The target is the RCK C-terminal domain of the putative transport protein APJL_0985 from Actinobacillus pleuropneumoniae serotype 3: QEFDNNQNQQKEGLDTLNVRLTNPNLGGLKLKEIPDFESHTVIYSRLKRNDQLIVPNVDTVLNVGDVLHLVGEKATLHKMQLILGE

The starting design is a 94-residue minibinder: DKKELKLNFQKAFTQFKQLLELAGKSKEDSEFGLKLIKDEIKATFEIVKFNGGISDDIVKELEEILEKAKTIKELIEAADKALNKFEEFLKSLQ

This is the structural model for those sequences.
């Protein structure tokens, strides 16, 4: 609910975003295998699965339905949201 | 279990370094950006604590080190200090 408006501040600035992984092509992949992983400065600081929170690393395998907490620049977060799903 | 605890610290350490790198590359030096990074680092430590990775005392000490930083430059320095405390704690678990 914190990040719900792109029209105000898209230029710069760090922000956070929670994204549910709904892209079925990414299930079963490791974090480091997500498209554009090496070309961006987004941090996956938390992963919520089955009501549990963990700190993921680059080798963490993703499941569809996981909620990922991202930290990064606003424009990059928007791009990652389009890749990951909702 | 001591192996899982060590792994949880290594995960947190990796995320902490990533957040520091993001802060050092960002042109964001505002109070908002600084607070956001501090809050994310603290949240990572709380998750590790909840999962049995570190004690309340260690989390509190690390948070106090981070609270003193008022600029991104100071946060990088504080983070180095906090990382050293993490490494000392990891050695004490052996």
């Amino acid at each position: 609910q914190e990040f719900d408006n792109n029209q105000n501040q898209q230029k710069e600035g760090l922000d956070t975003l929670n994204v549910r992984l709904t892209n079925p092509n990414l299930g079963g992949l490791k974090l480091k295998e997500i498209p554009d992983f090496e070309s961006h400065t987004v941090i996956y600081s938390r992963l919520k699965r089955n009501d549990q929170l963990i700190v993921p690393n680059v080798d963490t395998v993703l499941n569809v339905g996981d909620v990922l907490h991202l930290v990064g620049e606003k424009a990059t977060l928007h791009k990652m949201q389009l890749i990951l799903g909702e | 279990d001591k192996k899982e605890l060590k792994l949880n610290f290594q995960k947190a350490f990796t995320q902490f370094k990533q957040l520091l790198e993001l802060a050092g590359k960002s042109k964001e030096d505002s109070e908002f950006g600084l607070k956001l990074i501090k809050d994310e680092i603290k949240a990572t430590f709380e998750i590790v604590k909840f999962n049995g990775g570190i004690s309340d005392d260690i989390v509190k000490e690390l948070e106090e080190i981070l609270e003193k930083a008022k600029t991104i430059k100071e946060l990088i320095e504080a983070a180095d200090k906090a990382l050293n405390k993490f490494e000392e704690f990891l050695k004490s678990l052996q």

The site consists mostly of β-strands, where the target presents nonpolar Leu14, Ile43 and Val71, a polar cluster of Ser45, Arg46 and His69, and a stretch from Leu53 to Asn57 that runs into a loop. The binder meets it with helices 1 and 2. Below, target residues are marked as such, and all others are the binder's.

Structures and effects alike are computed, not measured, each effect resting on a model's assessment of the predicted interface. Every mutant is made from, and compared with, the incumbent, the best design so far.

## Position 40

With glutamine in place of Glu40, predicted affinity falls. The glutamate, on helix 2, forms a salt bridge with target Arg46 and hydrogen bonds with target Ser45 and His69. The mutant cannot be placed reliably, but since glutamine keeps the size and drops the charge, the charge probably matters.

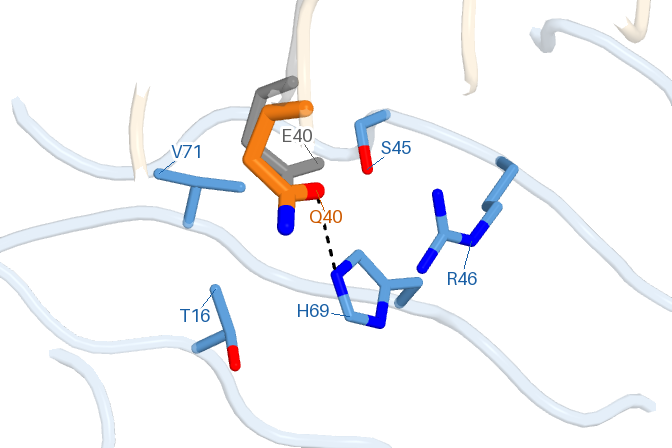
Glutamine (orange) in place of Glu40 (gray), with target residues including Ser45, Arg46 and His69 (blue). In every panel, a dashed line is a polar contact in that particular model; a bond that most other predictions lack is treated as absent in the text.

## Positions 12, 18 and 28

Tryptophan in place of Ala12, valine in place of Gln18 and threonine in place of Glu28 are together predicted to weaken binding. The new side chains touch target Val55, Ile43 and Gly13, respectively. However, Leu22 loses target Thr41 and Leu36 loses target Leu14, which may outweigh the added packing.

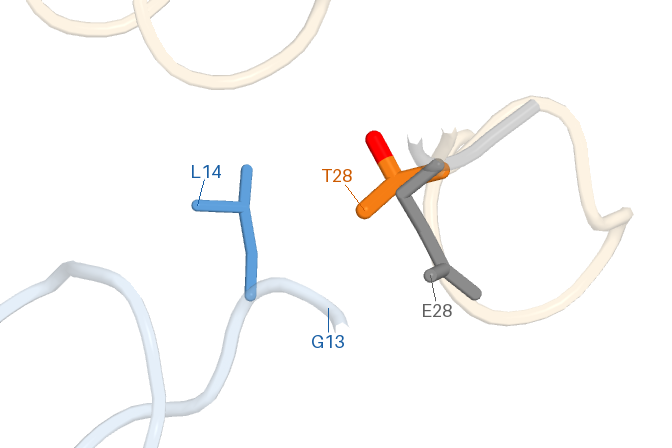
Threonine in place of Glu28, beside target Gly13 and Leu14.

## Positions 11, 36 and 43

This mutant has leucine in place of Lys11, tryptophan in place of Leu36 and glutamate in place of Ala43, and its predicted affinity is lower. Leu36 spans target Leu14, Asp15 and Thr16, whereas tryptophan reaches only the last. Glu43 meets target Arg46, but Glu40 loses its hydrogen bond to target Ser45 and Thr44 leaves target Val55, suggesting that helix 2 sits less well.

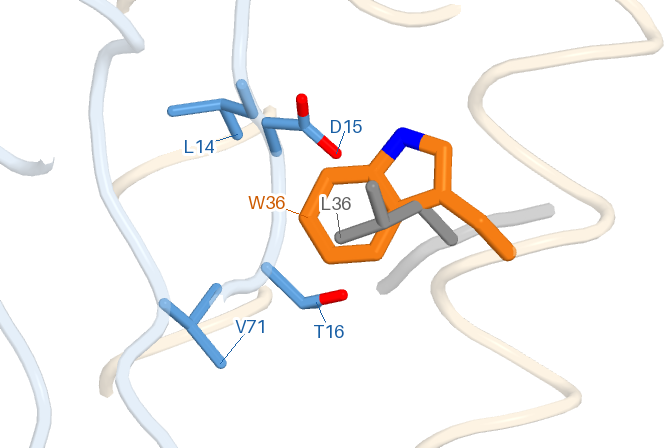
Tryptophan in place of Leu36, with target Leu14, Asp15 and Thr16.

## Positions 12, 19 and 22

With phenylalanine in place of Ala12, aspartate in place of Leu19 and glutamate in place of Leu22, predicted affinity falls sharply. No dependable pose emerges. Both leucines cover target Ile43 and Val71 from helix 1, so the cost of burying carboxylates against nonpolar side chains is a plausible cause.

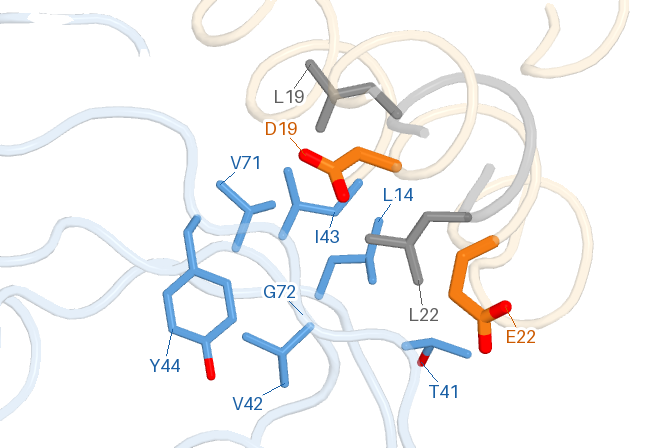
Aspartate and glutamate in place of Leu19 and Leu22, overlaid on the earlier pose near target Ile43 and Val71.

## Positions 36, 40 and 47

Lysine in place of Leu36, tyrosine in place of Glu40 and leucine in place of Ile47 give a far lower predicted affinity. All three alter the contact face of helix 2, and tyrosine cannot form the salt bridge to target Arg46. The mutant's placement is uncertain, and the blame cannot be divided.

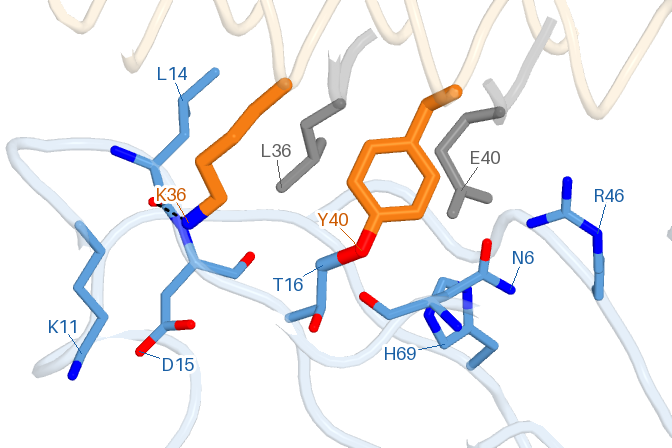
Tyrosine and lysine in place of Glu40 and Leu36, with target Leu14, Thr16, Arg46 and His69.

## Positions 19, 36 and 37

Combining tyrosine in place of Leu19, alanine in place of Leu36 and glutamine in place of Ile37 is predicted to weaken binding greatly. The original residues together cover target Leu14, Ile43 and Val71. Making one larger, one smaller and one polar presumably spoils that fit, though there is no reliable structure to show it.

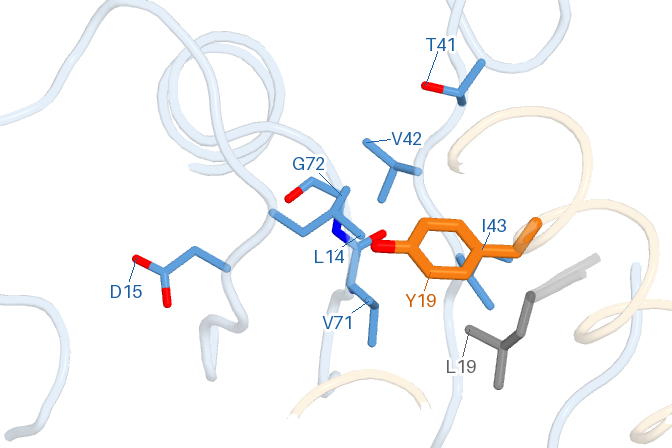
Tyrosine in place of Leu19, overlaid on the earlier pose near target Leu14, Ile43 and Val71.

## Positions 28, 37 and 40

With aspartate in place of Glu28, valine in place of Ile37 and alanine in place of Glu40, predicted affinity is much lower. The complex is poorly defined. Alanine can make none of the glutamate's polar bonds, which makes it a likely contributor, although it is not tested alone.

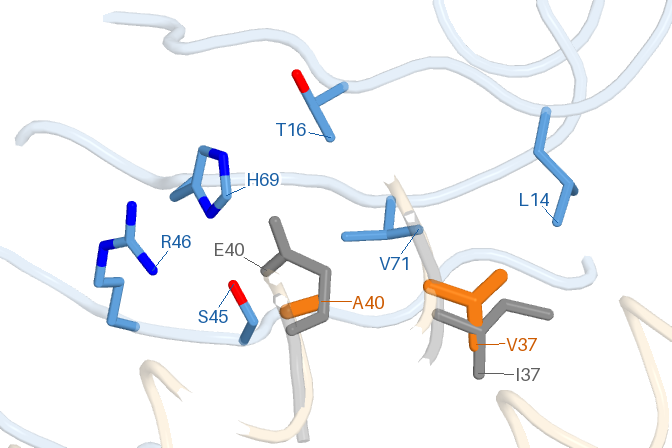
Alanine and valine in place of Glu40 and Ile37, with target Leu14, Ser45, Arg46 and His69.

## Positions 12, 40 and 43

Glutamine in place of Ala12, aspartate in place of Glu40 and threonine in place of Ala43 lower predicted affinity. Aspartate retains the charge but may be too short to reach target Ser45, Arg46 and His69 together. The accompanying replacements and an uncertain pose leave this tentative.

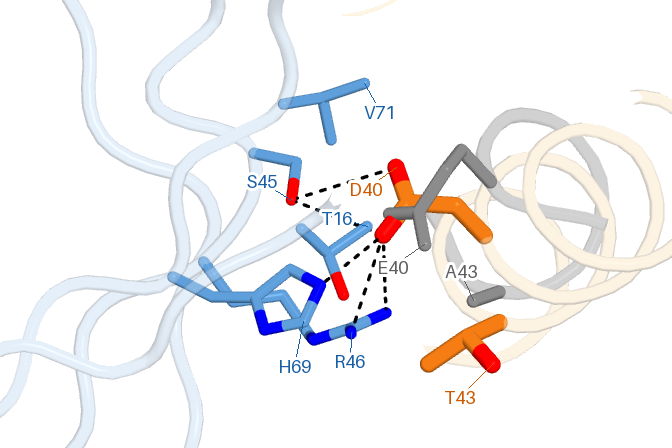
Aspartate and threonine in place of Glu40 and Ala43, with target Ser45, Arg46 and His69.

## Position 28

With only aspartate in place of Glu28, predicted affinity rises, and this mutant becomes the incumbent. In the loop between helices 1 and 2, glutamate merely grazes target Gly13. The shorter aspartate rests against it and hydrogen-bonds to the backbone of target Leu14, probably anchoring the loop. Gln15 also gains a bond to the backbone of target Ser45, while Leu22 loses target Thr41. The earlier triple mutant containing Asp28 thus concealed a useful replacement.

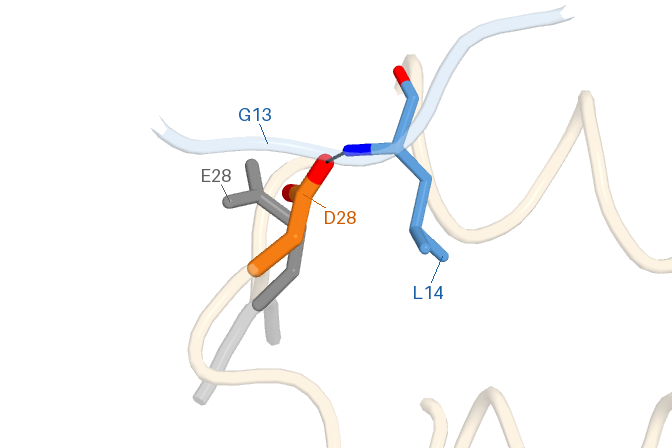
Aspartate in place of Glu28, beside target Gly13 and Leu14.

## Position 19

Glycine in place of Leu19 makes predicted affinity fall steeply. Packing against target Ile43 and Val71 all but disappears, Lys11 leaves target Asn57, and Gln15 loses its bond to target Ser45. Glycine probably leaves a cavity and may also loosen the helix.

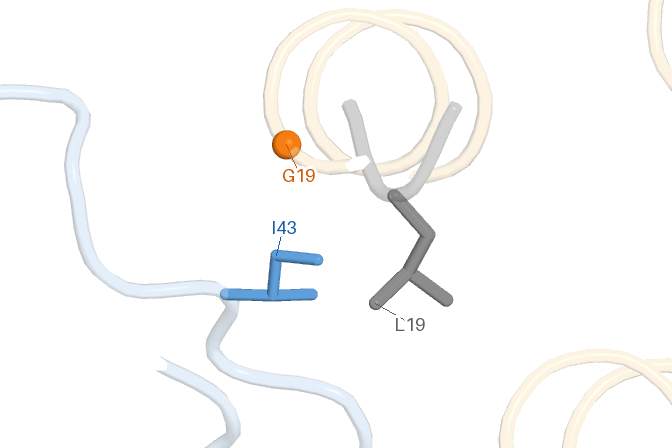
Glycine in place of Leu19 near target Ile43, with the old binder overlaid on the new pose.

## Position 33

Tryptophan in place of Gly33 is predicted to weaken binding. The ring adds packing from helix 2 against target Gly13 and Leu14, but Asp28 loses its hold on both, and Ser26 parts from target Leu14. The added bulk appears to displace the loop.

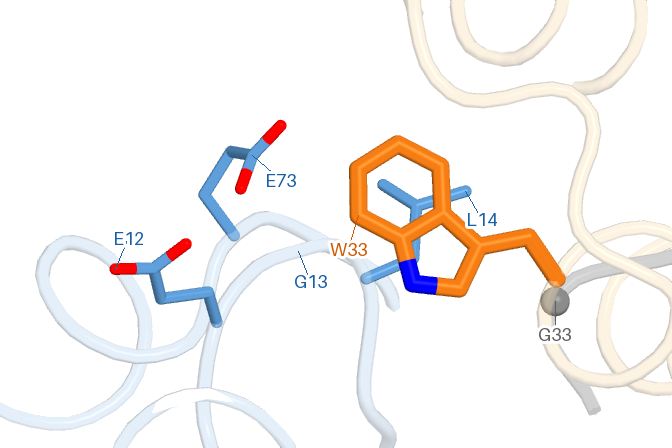
Tryptophan in place of Gly33, with target Gly13 and Leu14.

## Position 26

For asparagine in place of Ser26, predicted affinity is lower. Both loop residues hydrogen-bond to target Glu73, but only serine also lies against target Leu14. The binder shifts, gaining some packing along helix 1 but breaking the bonds from Gln15 to the backbone of target Tyr44 and Ser45. The smaller side chain seems to fit better.

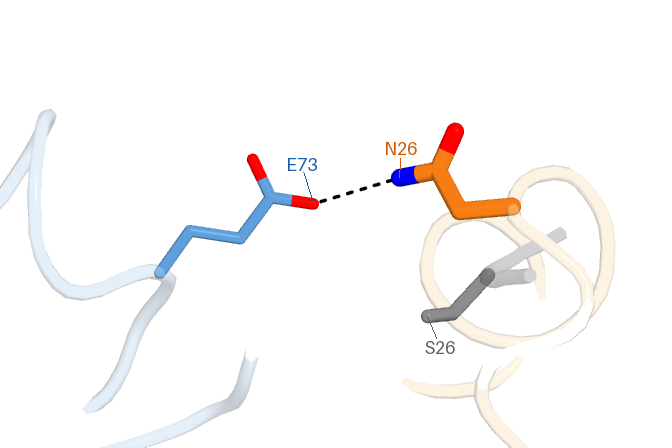
Asparagine in place of Ser26 near target Glu73, with the old binder overlaid on the new pose.

## Positions 22, 27 and 32

With lysine in place of Leu22, arginine in place of Lys27 and histidine in place of Phe32, predicted affinity is far lower. Lys22 keeps target Leu14 and Ile43 but loses target Val71 and Gly72, and Arg27 finds no lasting partner. His32 bonds to the backbone of target Leu14, apparently too little to offset poorer coverage of the nonpolar patch.

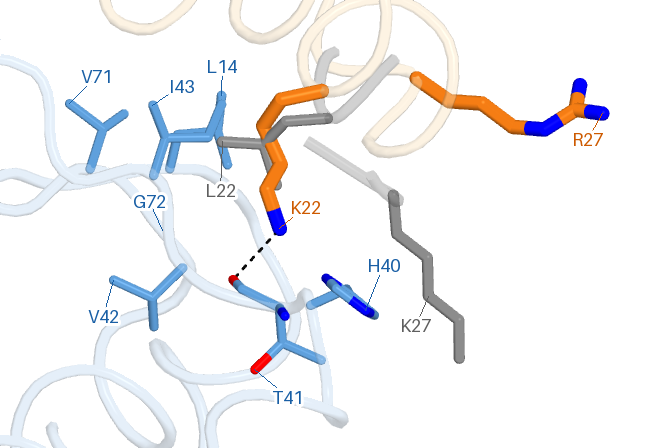
Lysine and arginine in place of Leu22 and Lys27, with target Leu14, Ile43, Val71 and Gly72.

## Position 47

Leucine in place of Ile47 leaves predicted affinity essentially unchanged, and the incumbent stays. Either isomer contacts target Arg46, Leu53, Ile54 and Val55, so the exact branching seems unimportant here.

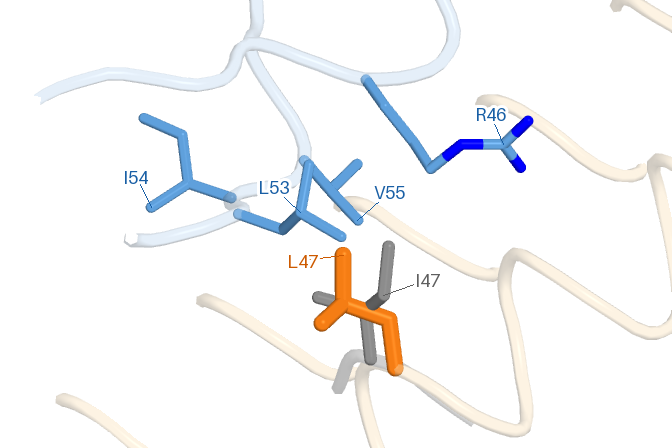
Leucine in place of Ile47, with target Arg46, Leu53, Ile54 and Val55.

## Positions 22, 32 and 37

Threonine in place of Leu22, arginine in place of Phe32 and valine in place of Ile37 are predicted to weaken binding. Thr22 makes no consistent contact, Val37 only brushes target Leu14, and the binder moves. New hydrogen bonds, from Arg32 to target Leu14 and from Asn8 to target Val55 and Asn57, seem not to repay the lost packing.

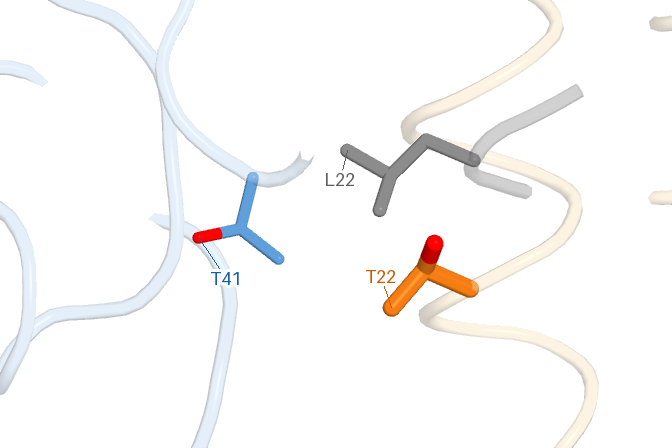
Threonine in place of Leu22 near target Thr41, with the old binder overlaid on the new pose.

## Positions 10, 11 and 15

Glycine in place of Gln10, asparagine in place of Lys11 and isoleucine in place of Gln15 are predicted to strengthen binding, and all are carried forward. Where lysine simply lies against target Val55 and Asn57, Asn11 hydrogen-bonds to both, the valine through its backbone, and also touches target Pro56. Ile15 trades backbone hydrogen bonds for packing against target Ile43 and Ser45, while Asn51 gains a bond to the backbone of target Leu53. Gly10 has no steady contact, so the other two are likelier causes, though neither is isolated.

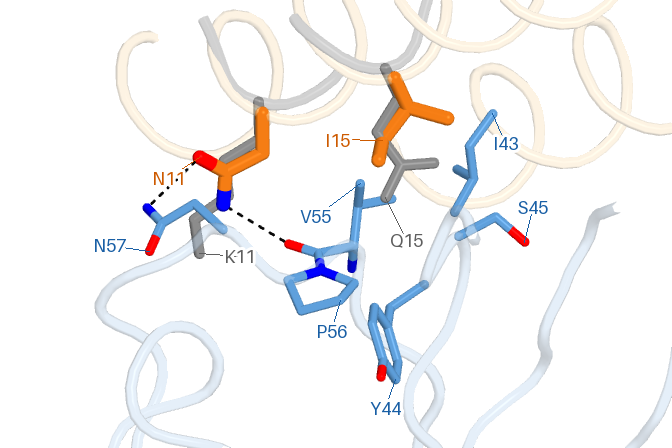
Isoleucine and asparagine in place of Gln15 and Lys11, with target Ile43, Ser45, Val55 and Asn57.

## Positions 28, 37 and 48

With leucine in place of Asp28, glutamate in place of Ile37 and arginine in place of Val48, predicted affinity falls sharply. No trustworthy pose remains. Leucine cannot keep the aspartate's hydrogen bond, and charges arrive beside nonpolar target Leu14 and Val55; any of these could contribute.

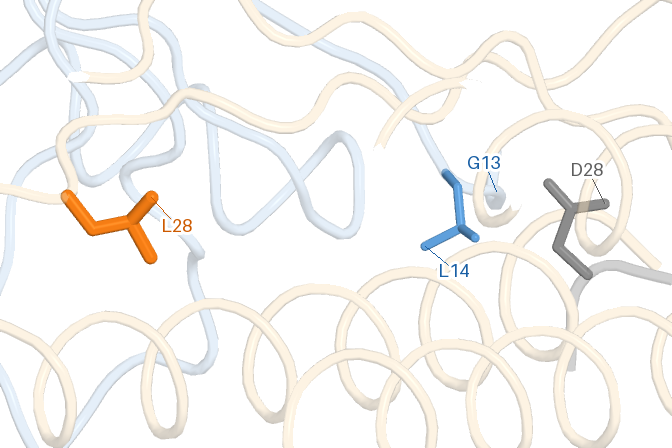
Leucine in place of Asp28, overlaid on the earlier pose near target Gly13 and Leu14.

## Positions 18, 22 and 40

A mutant with valine in place of Gln18, alanine in place of Leu22 and alanine in place of Glu40 has much lower predicted affinity. Its orientation on the target is unresolved. The alanines presumably remove both packing around target Ile43 and the salt bridge to target Arg46.

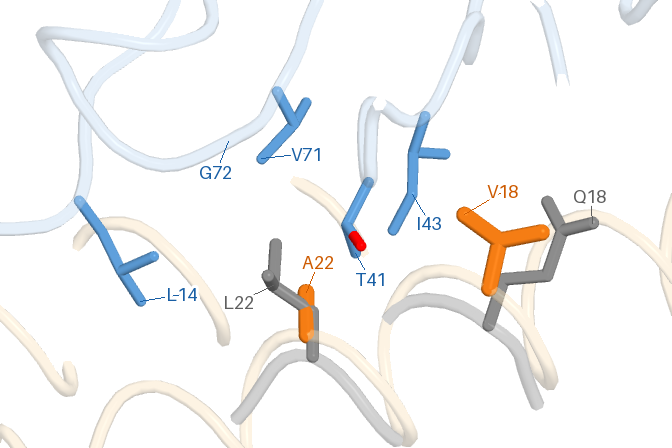
Alanine and valine in place of Leu22 and Gln18, overlaid on the earlier pose near target Leu14, Ile43 and Val71.

## Positions 18, 60 and 84

With asparagine in place of Gln18, asparagine in place of Lys60 and lysine in place of Asn84, predicted affinity is higher, and the mutant becomes the incumbent. Asn18 touches target Ile43 as glutamine does, while positions 60 and 84, on helices 3 and 4, have no stable target contact. Ile15 loses target Ile43 and Ile47 loses target Ile54. The contacts do not explain the gain.

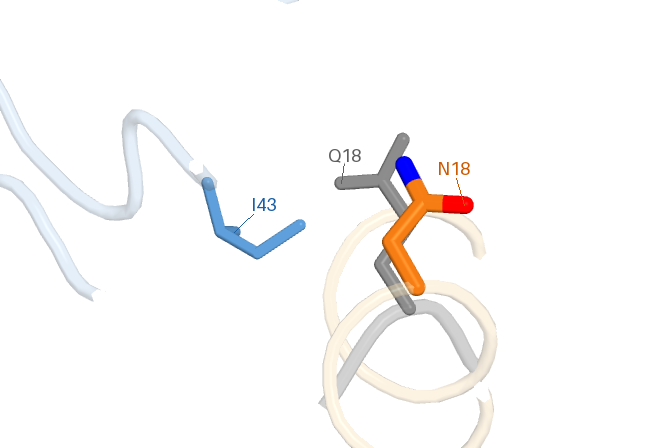
Asparagine in place of Gln18, beside target Ile43.

## The resulting design

This last incumbent is the best overall, with far higher predicted affinity than the start. It carries Gly10, Asn11, Ile15, Asn18, Asp28, Asn60 and Lys84: DKKELKLNFGNAFTIFKNLLELAGKSKDDSEFGLKLIKDEIKATFEIVKFNGGISDDIVNELEEILEKAKTIKELIEAADKALKKFEEFLKSLQ

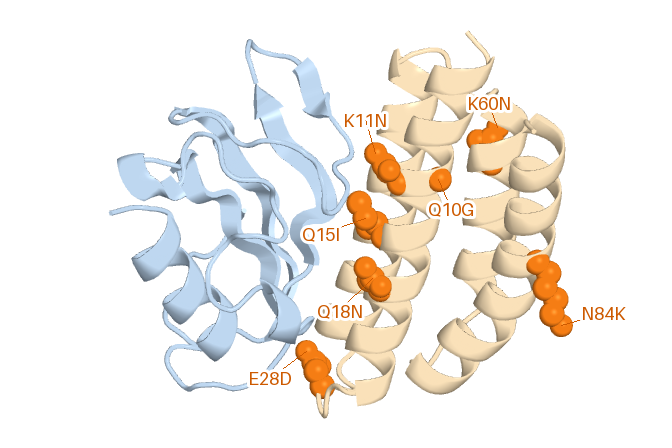
The final complex, with the target pale blue, the binder pale orange and side chains differing from the start as orange spheres.

The predictions favor a nonpolar center, with Leu19, Leu22, Leu36 and Ile37 covering target Leu14, Ile43 and Val71, and beside it a glutamate at position 40 reaching target Ser45, Arg46 and His69. Single replacements support Leu19 and Glu40, whereas evidence for the others comes from combinations. Position 47 accepts isoleucine or leucine.

At the edges, they favor short polar side chains: Asp28 at the backbone of target Leu14, Ser26 at target Glu73, and Asn11, introduced together with Gly10 and Ile15, at target Val55 and Asn57. They disfavor shrinking the central nonpolar residues or making them charged, neutralizing Glu40, and crowding the loop from position 33. In these models, a new contact seldom compensates for disturbing the central ones.